The target is a DUF1659 domain-containing protein from Gemella.

Target sequence: MKILKKVLHLNYNEPKGEKRVVKSYNFEVAPTAEDTALKEVGEELKKLIAKNIEDIVTSTKESL

Starting nanobody, numbered sequentially along the chain: QVQLQESGGGLVQPGGSLRLSCAASGFTSDYYVMSWVRQAPGEGREWVSFIWWYGDSTYYADSVKGRFTIARDNVKNTLYLLMDSLKSDDTAVYYCAKIARDSSGRYRTYWGQGTQVTVSS

This is the structural model for those sequences.
Amino acid sequence: MKILKKVLHLNYNEPKGEKRVVKSYNFEVAPTAEDTALKEVGEELKKLIAKNIEDIVTSTKESL
Amino acid sequence: QVQLQESGGGLVQPGGSLRLSCAASGFTSDYYVMSWVRQAPGEGREWVSFIWWYGDSTYYADSVKGRFTIARDNVKNTLYLLMDSLKSDDTAVYYCAKIARDSSGRYRTYWGQGTQVTVSS
């Protein structure tokens, strides 16, 4: 299995009228980046960003 | 050993331009984020911009979009903030920040000393 692409997502909600919509900061990261490292980096970014970050998640594209 | 040194601040008229620089040294991680953060007198710190060292993904605060550009030079290990169309509201101390591993292997945010930008007629 080979990781082709990895993205770190910092998800937040914004008001849009009477509803809330989910938005994200999305960062393409090194395919070799470990998830524990990405979690720590995400927590540091959360401290810097004005939005209320609700989720820190990753997604990957892999070859089989 | 970890050091961030900002430079390039100064006094400028409204509508003017400045380029800030941040030299980084002593870091051993190949995976990190760099950012500009500013603080006006009597106010809290305000995030301005950041750049992901991998892939050059950039983000800007709404207050500076279209006027400021973050850039990096990997050879010099230097971060830049190109500031155009400056307004009095941009007056602040500008700090360089880097998210990188410390000696224990944990990610921490490191801060420079700051450089003063003053926009006044």

All structures and binding outcomes described here are computed predictions, not measurements.

## Trial 1: Positions 54 and 109

Changing the binder's tyrosine 54 to tryptophan and threonine 109 to aspartate is predicted to impair binding. Tyr54 in CDR2 lies against target residues Glu28 to Pro31, while Thr109 in CDR3 hydrogen-bonds to target Glu44. The variant cannot be placed reliably, but aspartate beside a glutamate would plausibly be repelled.

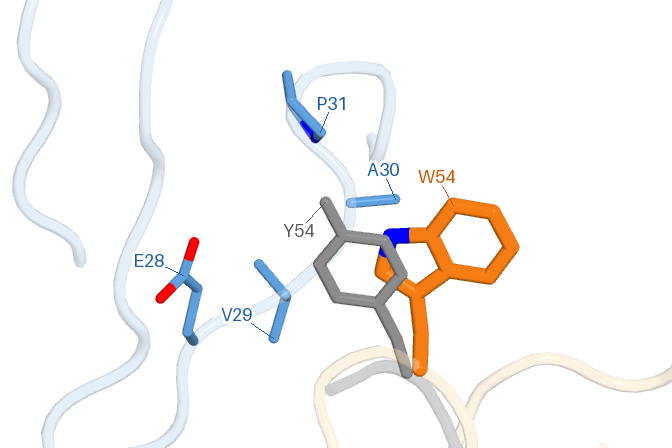
Tyrosine 54 (gray, old) to tryptophan (orange, new), beside target Glu28 to Pro31 (blue). In every panel, a dashed line is a polar contact in that particular model; the discussion ignores those that don't recur across predictions.

## Trial 2: Positions 57 and 59

Serine 57 to asparagine with tyrosine 59 to phenylalanine, both in CDR2, leaves predicted affinity about the same. Phe59 keeps contact with target Phe27 but, lacking a hydroxyl, loses the hydrogen bond to the Asn26 backbone. Asn57 gains one to the target backbone at Glu28, which may compensate.

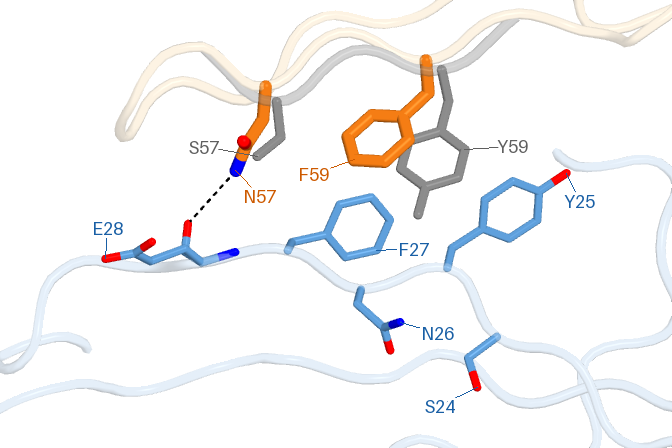
Tyrosine 59 to phenylalanine and serine 57 to asparagine, along target Ser24 to Glu28.

## Trial 3: Positions 50 and 99

The calculation strongly disfavors phenylalanine 50 to glutamine with isoleucine 99 to phenylalanine. The original side chains, from CDR2 and CDR3, meet at target Leu45 and between them also cover Phe27, Val41 and Ile49. No dependable pose emerges; a polar amide may suit this hydrophobic patch poorly, or the new ring may crowd it.

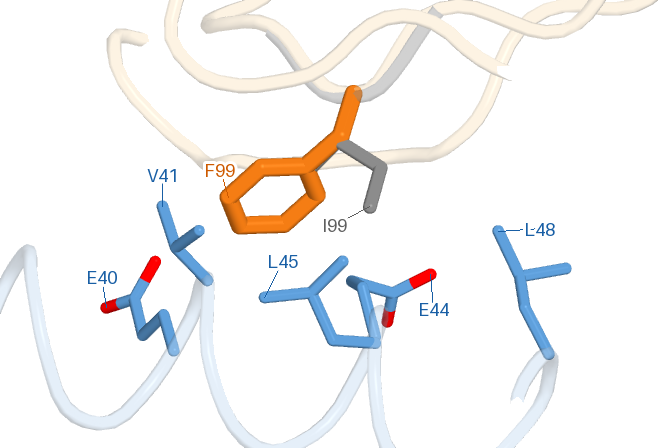
Isoleucine 99 to phenylalanine, overlaid on the earlier pose near target Val41, Glu44 and Leu45.

## Trial 4: Positions 54 and 108

Tyrosine 54 to phenylalanine with arginine 108 to asparagine is expected to make little difference to affinity. Phe54 retains target Val29 and Ala30 while releasing Glu28 and Pro31, and either residue at 108 only grazes target Glu44. The hydroxyl at 54 appears dispensable. The starting nanobody remains the best design so far.

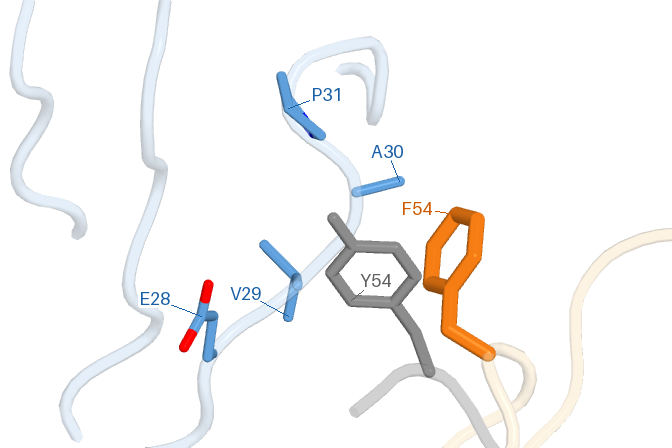
Tyrosine 54 to phenylalanine, beside target Glu28 to Pro31.

## Trial 5: Positions 55 and 107

Glycine 55 to proline with tyrosine 107 to valine is predicted to improve binding. In CDR2, Pro55 rests against target Glu28 and Val29, where glycine has no lasting contact. In CDR3, Val107 gives up target Ala37 but keeps Val41 and its own backbone hydrogen bond to Glu40. Binder Tyr32 now reaches Ala37, binder Arg101 forms a salt bridge with Glu40, and binder Tyr59 bonds to the Glu28 backbone. Either substitution could be responsible, and both are carried forward.

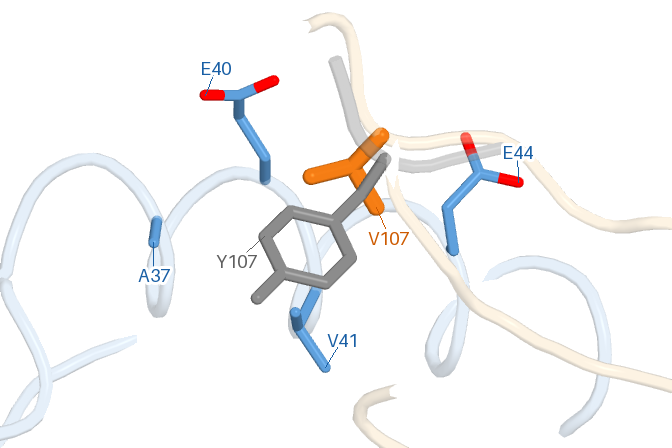
Tyrosine 107 to valine, beside target Ala37, Glu40 and Val41.

## Trial 6: Positions 50, 52, 59 and 101

Together, phenylalanine 50 to valine, tryptophan 52 to valine, tyrosine 59 to histidine and arginine 101 to glycine are expected to reduce affinity. Both valines still touch target Phe27, but neither reaches Leu45 on the helix. His59 bonds to the target backbone at Asn26 instead of Glu28, and Gly101 forfeits the salt bridge. Diminished hydrophobic burial is a likely contributor.

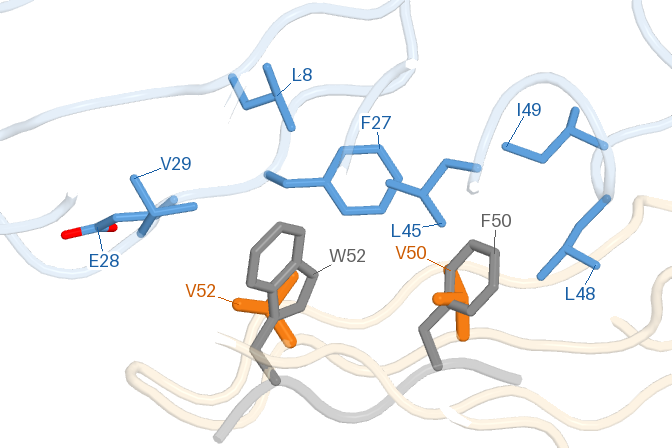
Tryptophan 52 and phenylalanine 50 to valine, near target Phe27, Val29 and Leu45.

## Trial 7: Positions 50 and 101

Phenylalanine 50 to tryptophan with arginine 101 to isoleucine is disfavored by the calculation. The larger ring keeps target Phe27, Leu45 and Ile49 but loses Leu48, so its bulk adds no reach. Ile101 cannot pair with target Glu40, and either loss may matter.

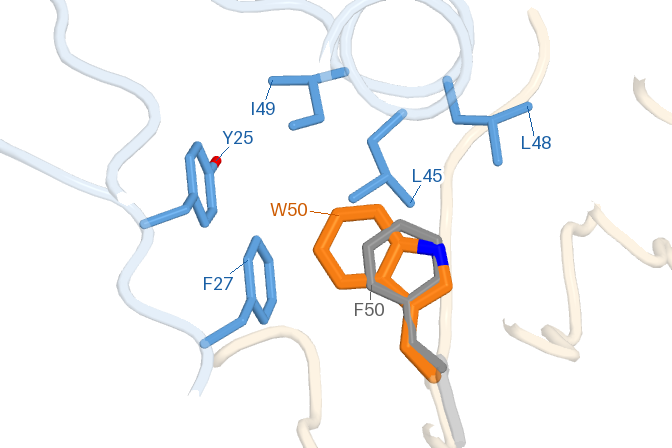
Phenylalanine 50 to tryptophan, among target Phe27, Leu45, Leu48 and Ile49.

## Trial 8: Positions 35, 57, 59 and 101

Serine 35 to isoleucine, serine 57 to leucine, tyrosine 59 to phenylalanine and arginine 101 to glutamine are predicted to impair binding severely. Ile35 in CDR1 and Leu57 merely brush the target. Phe59 loses the hydrogen bond to target Glu28, Gln101 loses the salt bridge, and binder Phe50 leaves target Leu48 and Ile49. Polar bonds are apparently surrendered for little new packing.

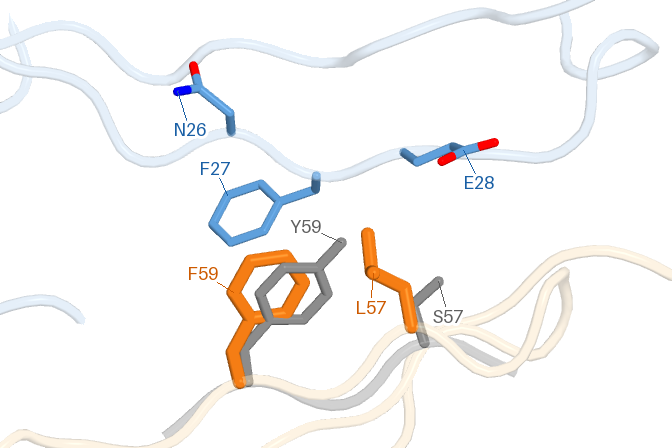
Tyrosine 59 to phenylalanine and serine 57 to leucine, along target Asn26 to Glu28.

## Trial 9: Positions 33 and 55

Valine 33 to glutamate with proline 55 to glutamate is expected to reduce affinity sharply. Glu33 in CDR1 sits against nonpolar target Leu45, while Glu55 approaches the like charge of target Glu28. Binder Phe50 also loses Leu45 and Leu48. Both repulsion and the cost of stripping water from a carboxylate probably contribute.

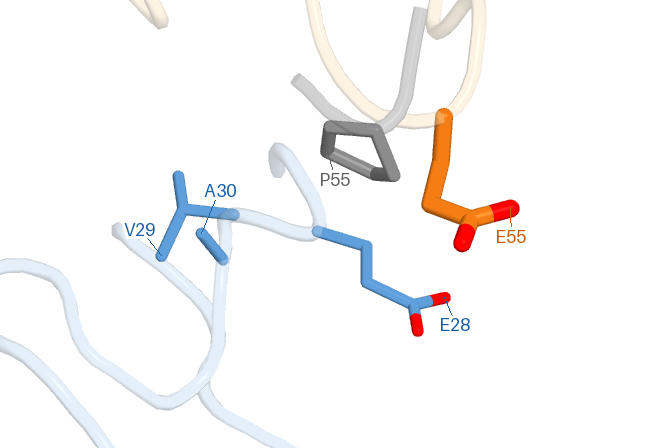
Proline 55 to glutamate, beside target Glu28, Val29 and Ala30.

## Trial 10: Positions 55 and 101

The calculation disfavors proline 55 to threonine with arginine 101 to phenylalanine. Thr55 keeps target Glu28 but not Val29, and Phe101 exchanges the salt bridge for contact with target Ala37. Binder Arg106 takes over the pairing with Glu40, so the cost may lie in packing, especially as binder Tyr32 leaves Ala37 and Val41.

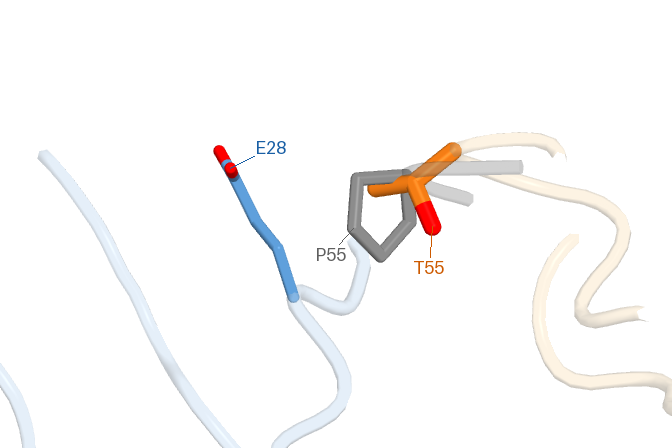
Proline 55 to threonine near target Glu28, with the earlier binder overlaid on the new pose.

## Trial 11: Positions 32 and 55

With tyrosine 32 to valine and proline 55 to arginine, predicted binding is essentially unchanged. Arg55 forms a salt bridge with target Glu28, while Val32 falls short of the target helix and binder Arg101 releases Glu40. The new charge pair may offset these losses. Neither substitution is kept.

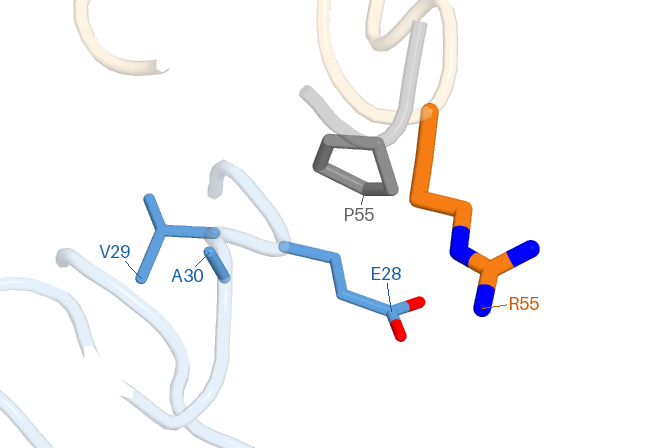
Proline 55 to arginine, beside target Glu28, Val29 and Ala30.

## Trial 12: Positions 55 and 107

Proline 55 to glycine with valine 107 to leucine is predicted to impair binding. Gly55 abandons target Glu28 and Val29. Leu107 extends to target Glu44 but lacks the backbone hydrogen bond to Glu40 that valine and tyrosine both make, suggesting that its shape seats CDR3 differently.

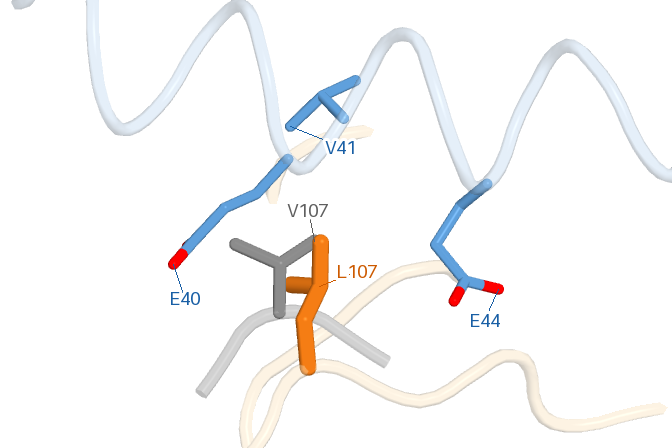
Valine 107 to leucine, beside target Glu40, Val41 and Glu44.

## Trial 13: Positions 107 and 109

Valine 107 to lysine with threonine 109 to histidine is strongly disfavored by the calculation. The original residues hydrogen-bond to target Glu40 and Glu44, and the variant has no trustworthy pose. Although lysine complements those acids in charge, it may be a poor partner for nonpolar target Val41.

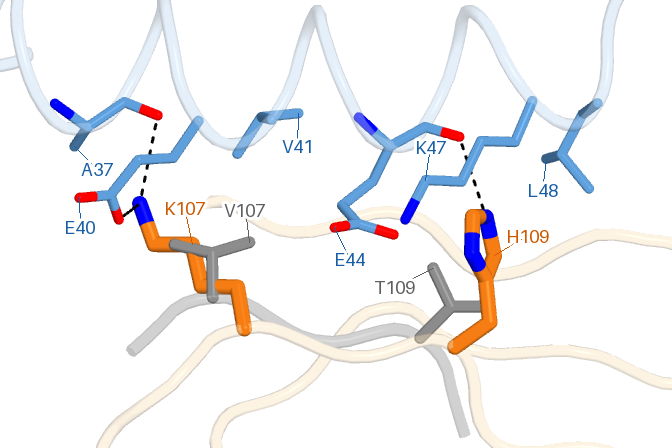
Valine 107 to lysine and threonine 109 to histidine, near target Glu40, Val41 and Glu44.

## Trial 14: Positions 52 and 53

Tryptophan 52 to phenylalanine with tryptophan 53 to aspartate is expected to enhance affinity. Phe52 retains target Phe27, Val29 and Leu45 while releasing Leu8 and Val41; neither residue at 53 has a persistent contact. Binder Val33 and Tyr54 gain target Leu45 and Pro31, respectively, and binder Ser57 bonds to the Glu28 backbone. A less bulky CDR2 may let these residues settle closer. Both substitutions join Pro55 and Val107 in the best design so far.

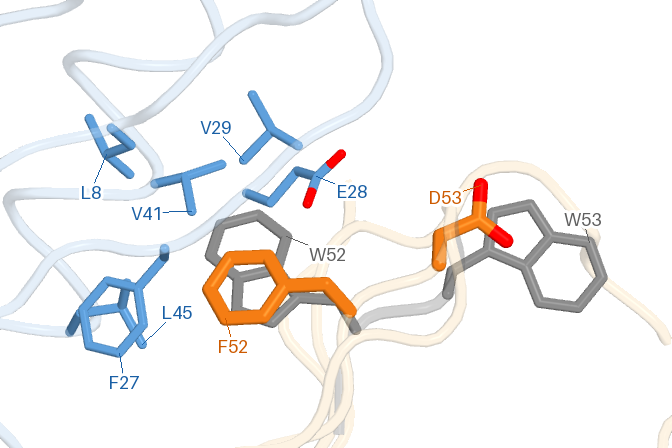
Tryptophan 52 to phenylalanine and tryptophan 53 to aspartate, with target Phe27, Val29 and Leu45.

## Trial 15: Positions 55, 56, 100 and 107

Proline 55 to glycine, aspartate 56 to glycine, alanine 100 to serine and valine 107 to leucine are predicted to impair binding greatly. Positions 56 and 100 stay clear of the target, and Gly55 loses target Glu28. Leu107 again lacks the bond to Glu40, while binder Ser57 and the Thr109 backbone lose theirs to Glu28 and Glu44. Both loops thus appear less firmly anchored.

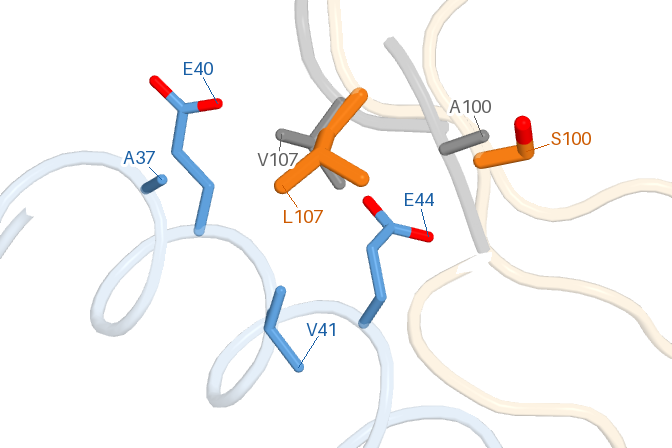
Valine 107 to leucine and alanine 100 to serine, with target Glu40, Val41 and Glu44.

## Trial 16: Positions 99 and 109

The calculation is roughly indifferent to isoleucine 99 to valine with threonine 109 to histidine. The shorter Val99 withdraws from target Glu44 and Leu45, but His109 lies against Glu44 and still hydrogen-bonds to it. This tolerance points to lysine as the likelier liability in trial 13.

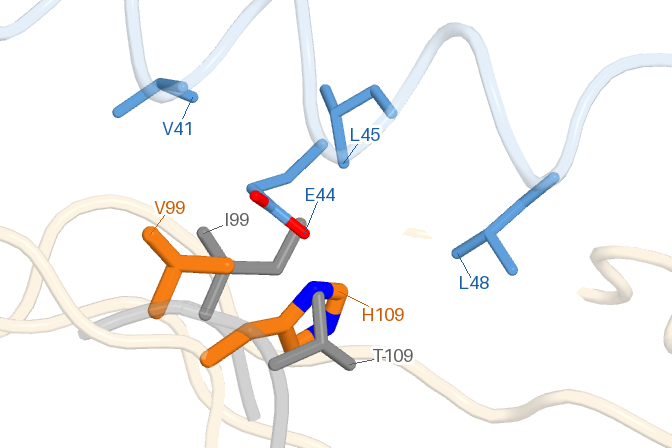
Isoleucine 99 to valine and threonine 109 to histidine, near target Val41, Glu44 and Leu45.

## Trial 17: Positions 56 and 99

Aspartate 56 to glycine with isoleucine 99 to valine leaves expected affinity much as it is. Position 56 still has no steady contact, and Val99 keeps target Glu44 but loses Leu45. A slightly smaller aliphatic residue seems acceptable here. The trial 14 variant remains the best design so far.

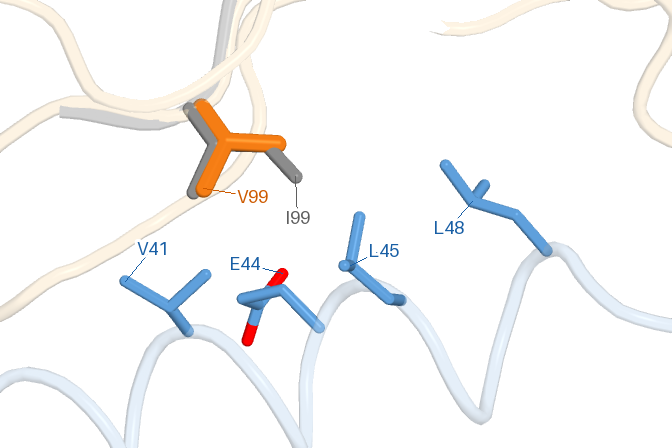
Isoleucine 99 to valine, near target Val41, Glu44 and Leu45.

## Trial 18: Positions 55, 56, 57 and 107

Proline 55 to glycine, aspartate 56 to glycine, serine 57 to lysine and valine 107 to tyrosine are together favored by the calculation. Lys57 replaces a hydrogen bond to the target's Glu28 backbone with a salt bridge to its side chain. Gly55 loses contact, but binder Tyr54 spreads over Glu28 and Val29. Tyr107 adds target Ala37 and preserves the bond to Glu40, although binder Arg101 loses its salt bridge. Charge pairing and broader helix coverage may both help, and all four substitutions are carried forward.

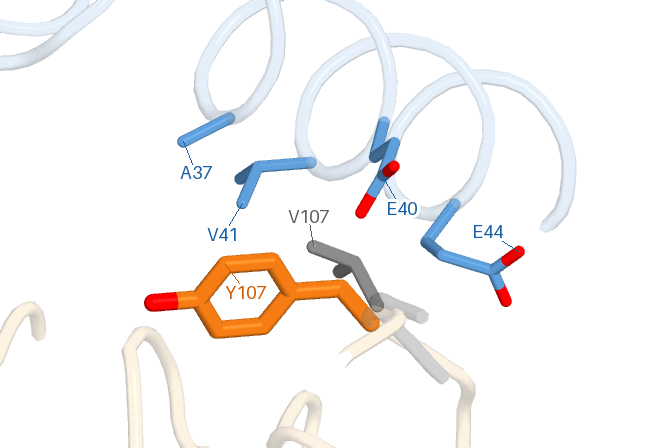
Valine 107 to tyrosine, beside target Ala37, Glu40 and Val41.

## Trial 19: Positions 53, 57, 107 and 108

Aspartate 53 to glutamate, lysine 57 to serine, tyrosine 107 to leucine and arginine 108 to lysine are expected to reduce affinity greatly. Positions 53 and 108 have little contact before or after. Ser57 cannot keep the salt bridge to target Glu28, Leu107 loses target Ala37 and the bond to Glu40, and the binder shifts its pose. These losses probably contribute, and the substitutions are not kept.

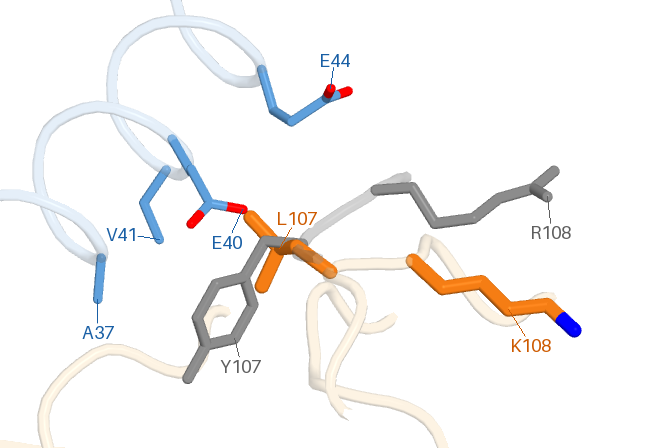
Tyrosine 107 to leucine and arginine 108 to lysine, near target Ala37, Glu40 and Glu44.

## The resulting design

The best design overall comes from trial 18 and is predicted to bind far better than the starting nanobody. It differs from the start by Phe52, Asp53, Gly56 and Lys57, positions 55 and 107 having reverted.

Final sequence: QVQLQESGGGLVQPGGSLRLSCAASGFTSDYYVMSWVRQAPGEGREWVSFIFDYGGKTYYADSVKGRFTIARDNVKNTLYLLMDSLKSDDTAVYYCAKIARDSSGRYRTYWGQGTQVTVSS

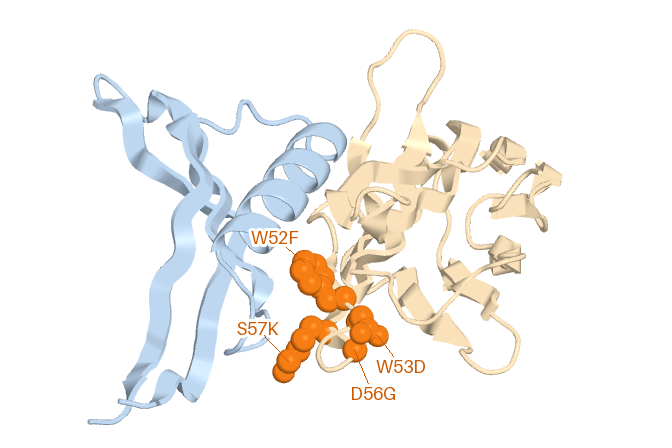
The final complex, with the target pale blue, the binder pale orange and side chains that differ from the start as orange spheres.

The predictions favor a binder that covers the target's hydrophobic surface from Phe27 and Val29 to Leu45, Leu48 and Ile49. Phenylalanines at binder positions 50 and 52 suit this role, supported by aliphatic residues at 33 and 99, aromatic rings at 54 and 59, and framework Trp47 and Trp111.

Along the acidic rim, they favor lysine at 57 facing target Glu28 and a hydrogen-bonding threonine or histidine at 109 facing Glu44. Position 107 suits tyrosine or valine, which cover target Val41 while preserving the backbone bond to Glu40.

Disfavored variants include those with acids at binder positions 33, 55 or 109, small or polar replacements for the central rings, tryptophan at 50, and leucine or lysine at 107. Because every substitution is accompanied by others, these individual preferences remain inferences.